Mutating a minibinder against a Streptomyces SRPBCC family protein

The starting design was a 66-residue minibinder that laid two helices against an SRPBCC family protein from Streptomyces. All structures and binding effects here were computed, not measured, and may be mistaken.

Target sequence: MIIHVSGPCGADTVWQRYTFLDAWASWAPHITRVHAPRRTLVTGLSGTVESVAHVKIPFLVHMVDNEQLTWTWQVRVGPIRVTLHHDVRPHAGGSRAGLTMQGPTLVLAAYAPLARRALRRLVRF

Starting binder: QNRARLAELFREFIRLVIELAESGGGGNEDLARKLRSLSRKLAELIDDDDDDDEQQQQQQQQQQQQ

Predicted complex (target, then binder):
Amino acid sequence: MIIHVSGPCGADTVWQRYTFLDAWASWAPHITRVHAPRRTLVTGLSGTVESVAHVKIPFLVHMVDNEQLTWTWQVRVGPIRVTLHHDVRPHAGGSRAGLTMQGPTLVLAAYAPLARRALRRLVRF
Amino acid sequence: QNRARLAELFREFIRLVIELAESGGGGNEDLARKLRSLSRKLAELIDDDDDDDEQQQQQQQQQQQQ
Repeated sequence: MIIHVSGPCGADTVWQRYTFLDAWASWAPHITRVHAPRRTLVTGLSGTVESVAHVKIPFLVHMVDNEQLTWTWQVRVGPIRVTLHHDVRPHAGGSRAGLTMQGPTLVLAAYAPLARRALRRLVRF
Repeated sequence: QNRARLAELFREFIRLVIELAESGGGGNEDLARKLRSLSRKLAELIDDDDDDDEQQQQQQQQQQQQ
């Protein structure tokens, strides 16, 4: 499943919102904070995302490419694994954020409204 | 209001995901129906919250243009 969203926020600022874990709660409405041994996004980083319902979701960052502005991570919900690939590029005076998700189709379809909302906030201001 | 509703819907989403995993992931029409219904409720909630954000930060013509 692939989602693209464009907005006026510049690509470098959007990338900082991805790479500074403490910024995730500012644009992702379902995330309250991130528990990890580092506060910046790096390849191999593992931790948990704490959601608005106090549900903690383990994750592992597979790769971060600061030159191409892409990153991939996997989250786990019980035995269910979802892999998420993010990309950012300059677009029309702002940026375009892409999200490619791999996992069970019903799970991805149910999550998509939240993911799209988060991406709209990410690229807005 | 919307924050509490989002928390309820997200908790139910996680619960249904775990049920899907426990059922072996296939052939459960009841779970599929519940997940589609939840997706619709999330979309409706997100649209309302989205409208509030737009009105708060800017509005149609005002920031448009002139």

The binder's first helix set Phe10, Phe13, Ile14 and Val17 against a largely hydrophobic surface of target strands, loops and helix. Its second helix followed the target's helix from Leu106 onward, bringing Asp49, Asp50 and Asp53 up to a cluster of target arginines. Each step was compared with the parent sequence, meaning the best design up to that point.

Step 1. Owing to Leu6Lys and Asp50Asn together, the predicted complex weakened sharply, with no reliable pose. Leu6 had packed on target Pro29, while Asp50 had formed salt bridges with target Arg117, Arg120 and Arg124. Adding a charge at a nonpolar contact or removing one beside the arginines could each have been costly.

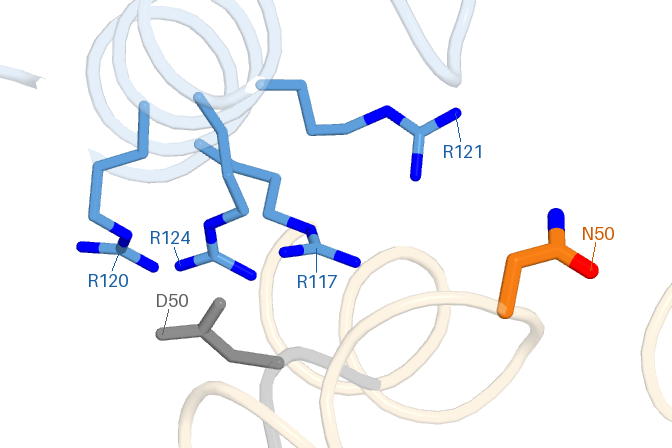
Asp50Asn laid onto the earlier pose near target Arg117, Arg120, Arg121 and Arg124, with the old side chain gray, the new one orange and target residues blue. The close-ups each come from a single predicted structure, whose polar contacts are dashed; only those that persist from model to model count as bonds in the text.

Step 2. Val17Phe with Ala21Leu probably made a far worse binder, which could not be placed confidently. Val17 had sat against target Val77, Ile80 and Val107, and Ala21 against target Pro79 and Ile80. Both replacements were hydrophobic but larger, suggesting crowding at this end of the first helix.

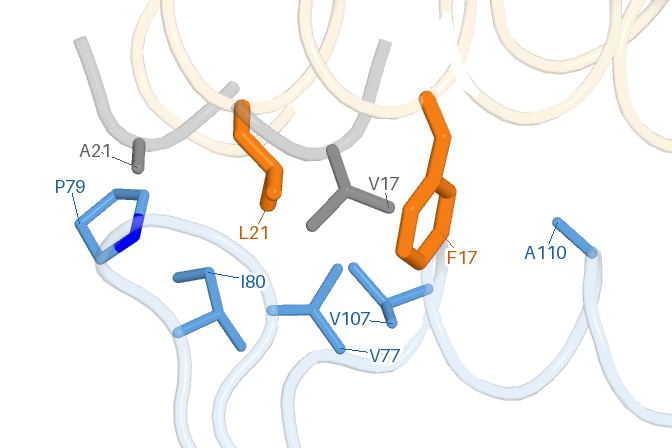
Val17Phe and Ala21Leu with target Val77, Pro79, Ile80 and Val107.

Step 3. When Phe10Tyr and Ile14Gln were introduced, predicted binding weakened and the pose became uncertain. Phe10 had nestled among target His30, Ser51, Ile57 and Leu114, and Ile14 had covered target Val55 and Val77. Both mutations added polar groups, which are expensive to bury without hydrogen-bond partners.

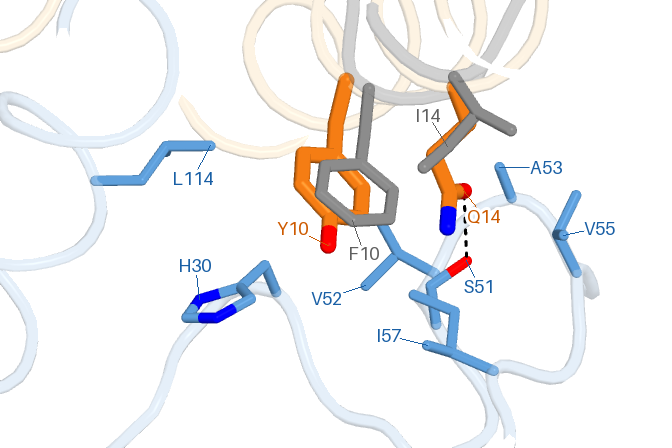
Phe10Tyr and Ile14Gln with target His30, Ser51, Val55, Ile57 and Leu114.

Step 4. Consider Leu6Asn with Phe10His, which greatly worsened modelled binding and left no dependable pose. The residues that had met target Pro29 and the patch around target Ile57 and Leu114 both became smaller and more polar. Lost hydrophobic packing was a likely cause, though the two effects could not be separated.

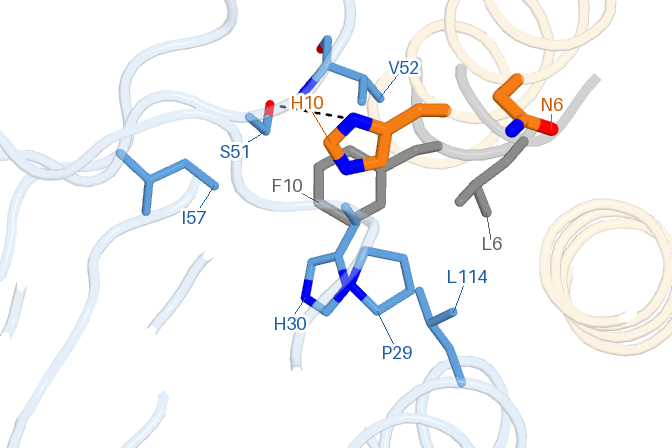
Leu6Asn and Phe10His with target Pro29, His30, Ile57 and Leu114.

Step 5. With Arg11Lys and Ile46Met, the binder was expected to bind about as tightly, so the parent sequence stayed. Lys11 still touched target Ala53. Met46 retained target Leu114 and Arg117 and also reached Pro29, His30 and Ala118. However, the pose shifted: binder Ile18, Leu20 and Asp47 gained contacts while Phe10, Phe13 and Val17 each lost some, apparently an even trade.

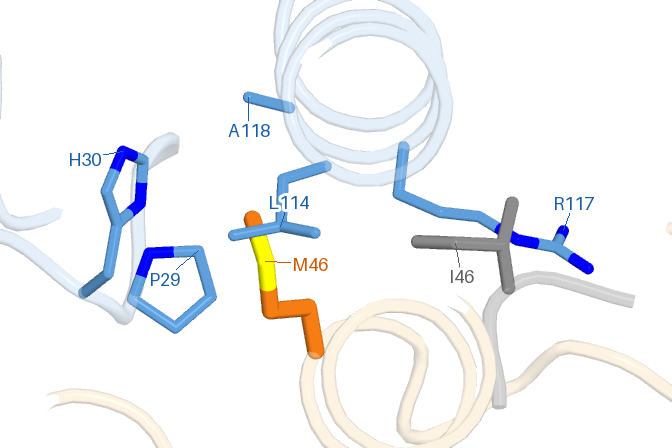
Ile46Met, with the old binder laid onto the new pose, near target Pro29, His30, Leu114, Arg117 and Ala118.

Step 6. In the Leu20Arg, Ala21Leu and Arg36Asp variant, predicted recognition of the target was much poorer, and no convincing pose emerged. Leu20 and Arg36 had only grazed target Val107 and Leu106, respectively. Suspicion fell again on enlarging Ala21 against target Pro79 and Ile80, although the charge changes may have contributed.

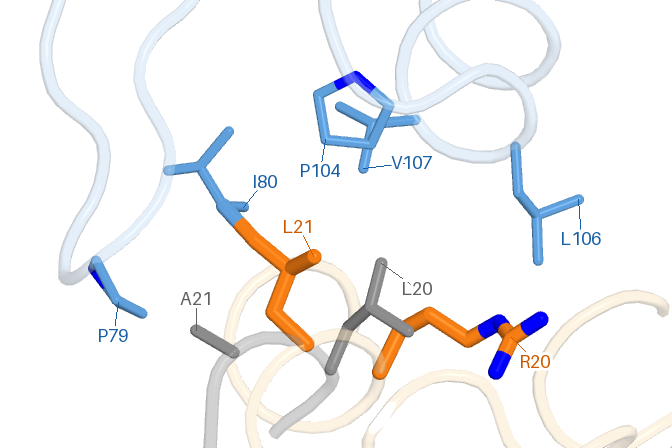
Leu20Arg and Ala21Leu with target Pro79, Ile80, Pro104, Leu106 and Val107.

Step 7. After Arg36Glu and Asp49Glu, the modelled complex held about as well as before, and neither mutation was kept. Glu36 made no consistent target contact, but Arg36 had hardly touched target Leu106 anyway. Glu49 preserved the salt bridge to target Arg117, and binder Ile46 picked up target Pro113. Either acid seemed to serve at position 49.

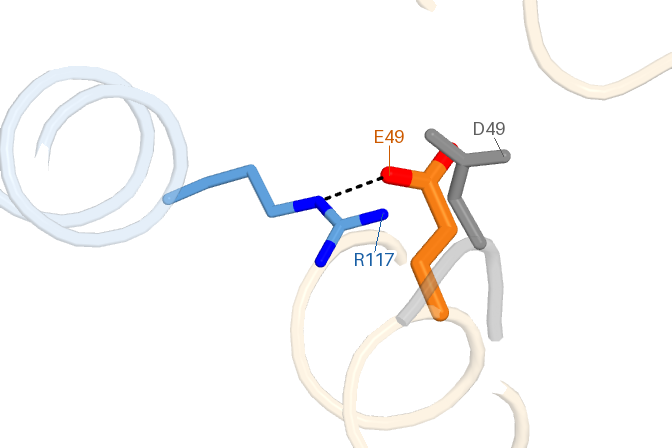
Asp49Glu beside target Arg117.

Step 8. Arg11Glu with Leu35Met was probably a neutral change, and the parent sequence stood. Residue 11 stayed on target Ala53 despite the charge reversal, suggesting that its charge mattered little. Met35 kept the nonpolar contact with target Leu106 and added Val107, without evident benefit.

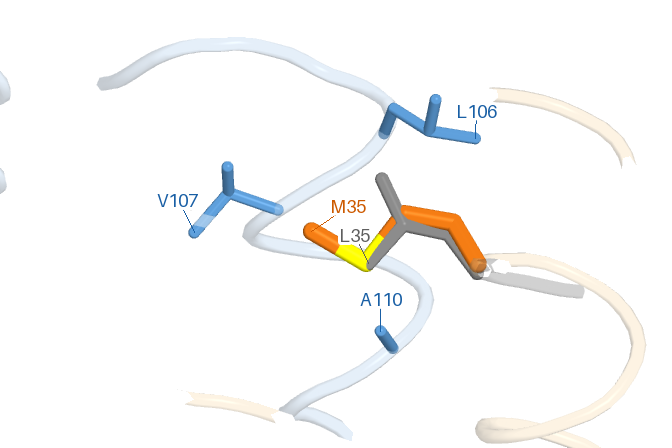
Leu35Met with target Leu106, Val107 and Ala110.

Step 9. Once Ala21Val, Leu35Lys and Asp50Asn went in, predicted binding fell steeply and the binder had no trustworthy placement. Valine added branching where alanine had met target Pro79 and Ile80, lysine put a charge where leucine had met target Leu106, and asparagine removed the charge facing the target arginines. Any of these could have been responsible.

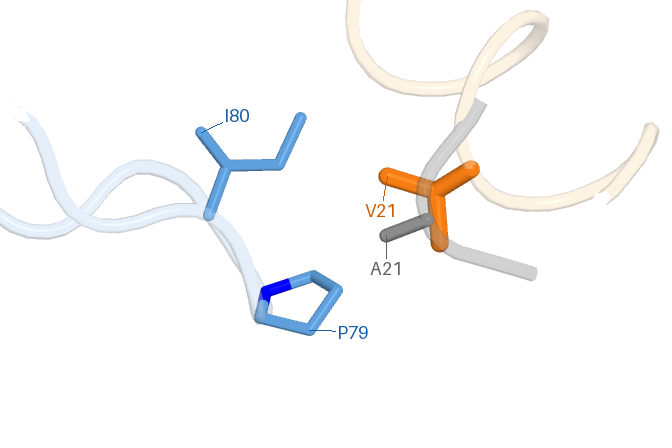
Ala21Val beside target Pro79 and Ile80.

Step 10. Next came Asp49Leu, which improved predicted binding and entered the parent sequence. The salt bridge to target Arg117 gave way to packing on that same residue, and binder Ile46 gained target Pro113. Arginine has a nonpolar stem that leucine can cover. With binder Asp50 and Asp53 already supplying negative charge, that packing was plausibly worth more than another acid.

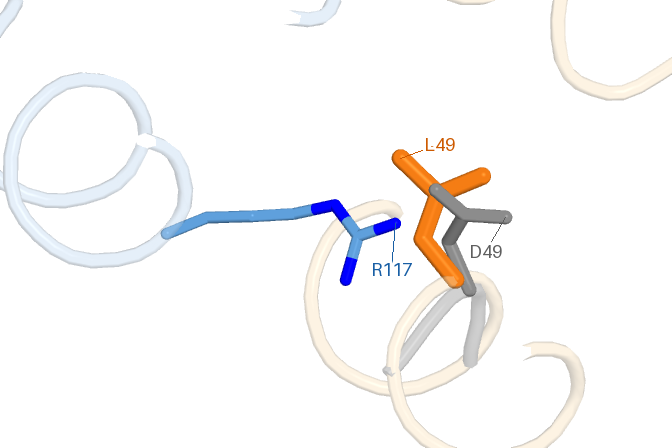
Asp49Leu beside target Arg117.

Step 11. With Val17Thr and Ile46Val, the binder was expected to bind more tightly, and both were carried forward. Thr17, shaped much like valine, kept target Val77, Ile80 and Val107. Val46 held target Pro113 and Arg117 and added Leu114, while binder Leu42 gained packing on target Pro113 and Asp50 on target Arg120. The second helix may have settled more snugly, but neither mutation was tested alone.

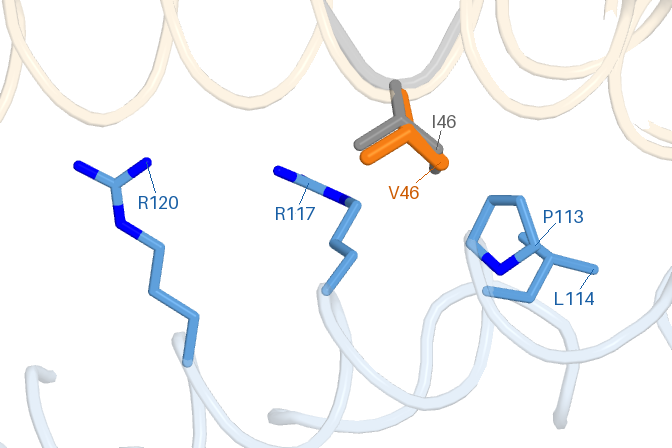
Ile46Val with target Pro113, Leu114, Arg117 and Arg120.

Step 12. In the Ala7Trp and Arg11Leu variant, modelled recognition was poorer. Trp7 remained on target Val52, and Leu11 touched Val52 as well as target Ala53. Meanwhile binder Leu6 lost target Val52, and Val46 lost target Leu114. Extra hydrophobic bulk at this loop may have disturbed the neighboring packing.

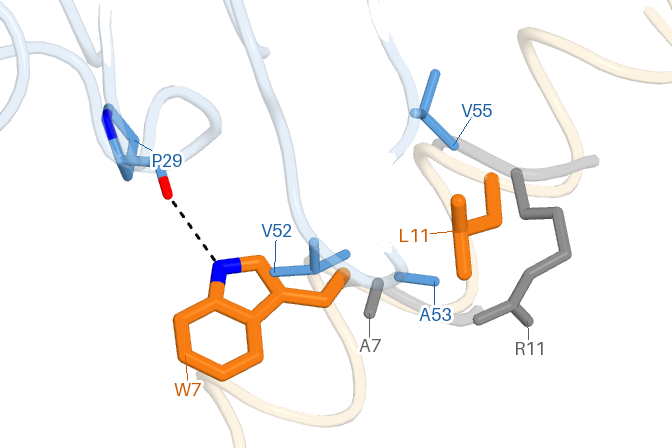
Ala7Trp and Arg11Leu with target Pro29, Val52, Ala53 and Val55.

Step 13. Following Ser39Ala, the predicted complex stayed about as strong, and the parent sequence kept its serine. Alanine gave up the hydrogen bond to the backbone of target Ala109 but still packed on target Ala110. That bond seemed to add little, perhaps because it only replaced bonds to water.

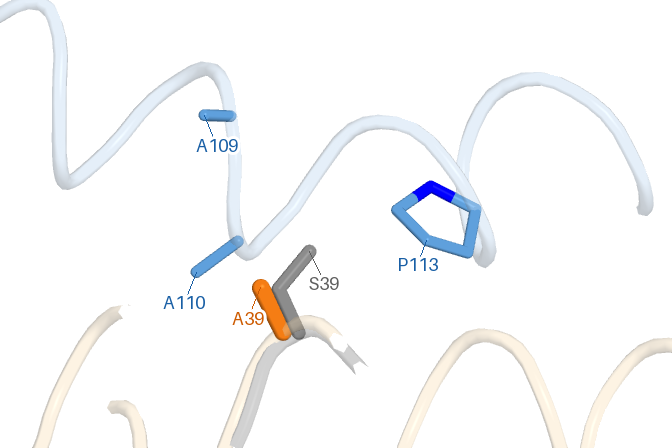
Ser39Ala with target Ala109, Ala110 and Pro113.

Step 14. Ala7Arg, Ile18Leu and Leu42Met together probably made a better binder, and became part of the parent sequence. Residue 7 moved its contact from target Val52 to Ala53. Leu18 stayed on target Val77, and Met42 on target Pro113 and Leu114. Binder Leu20 newly reached target Pro104, and Leu38 reached target Ala110. Slightly broader packing could explain the gain, though no single mutation could be credited.

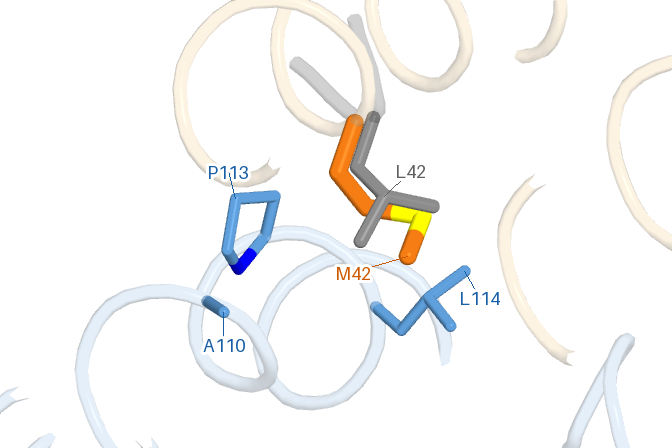
Leu42Met with target Ala110, Pro113 and Leu114.

Step 15. When Ala21Glu was introduced alone, predicted binding weakened greatly. Glu21 kept target Ile80 but lost Pro79, while binder Leu38 came off target Ala110 and Asp50 lost its packing on target Arg120. Charge beside nonpolar residues may have hurt, but the earlier leucine and valine variants suggested size as the common problem.

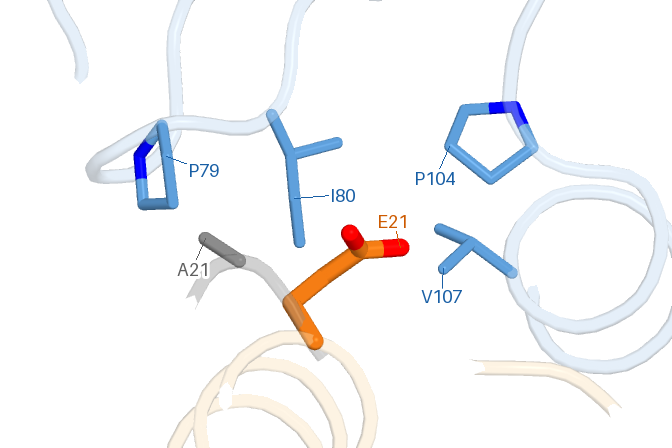
Ala21Glu with target Pro79, Ile80, Pro104 and Val107.

Step 16. Consider Leu20Phe, Ser39Ala and Asp50Glu, which left computed binding about the same and were not adopted. Phe20 added target Ile80 and Val107 to its Pro104 contact, and Ala39 again lacked the hydrogen bond to target Ala109. Glu50 kept the salt bridge to target Arg117 and exchanged Arg120 for Arg124. Retaining the negative charge may have made this mutation tolerable.

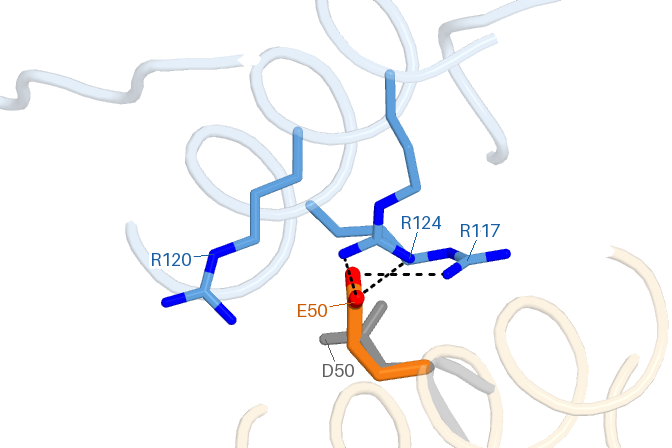
Asp50Glu with target Arg117, Arg120 and Arg124.

The best design came from step 14 and carried Ala7Arg, Val17Thr, Ile18Leu, Leu42Met, Ile46Val and Asp49Leu. It was predicted to bind far better than the starting design, with a confidently modelled interface.

Final binder: QNRARLRELFREFIRLTLELAESGGGGNEDLARKLRSLSRKMAELVDDLDDDDEQQQQQQQQQQQQ

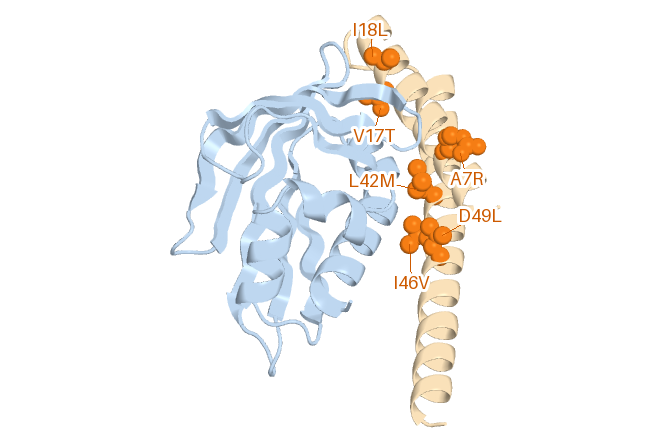
The whole final complex, with the target pale blue, the binder pale orange and side chains differing from the start as orange spheres.

For this target, the predictions favored a closely fitted, largely nonpolar first helix. Binder Leu6, Phe10, Phe13 and Ile14 carried that face, from target Pro29 across Val55, Ile57 and Val77 to Tyr111 and Leu114. Position 17 suited a compact branched residue, and position 21 suited alanine against target Pro79 and Ile80.

On the second helix, they favored nonpolar side chains at 35, 42 and 46 along target Leu106, Pro113 and Leu114, a small residue at 39, and leucine at 49 against target Arg117. Acids at 50 and 53 paired with the target arginines, though 53 was never varied. Binder positions 11 and 36 tolerated charge reversal.

The clearest thing to avoid was replacing Ala21 with something larger. On evidence from combined mutations only, the predictions also argued against polar residues at 6, 10, 14 and 35, an aromatic ring at 17, tryptophan at 7 paired with leucine at 11, and losing the negative charge at 50.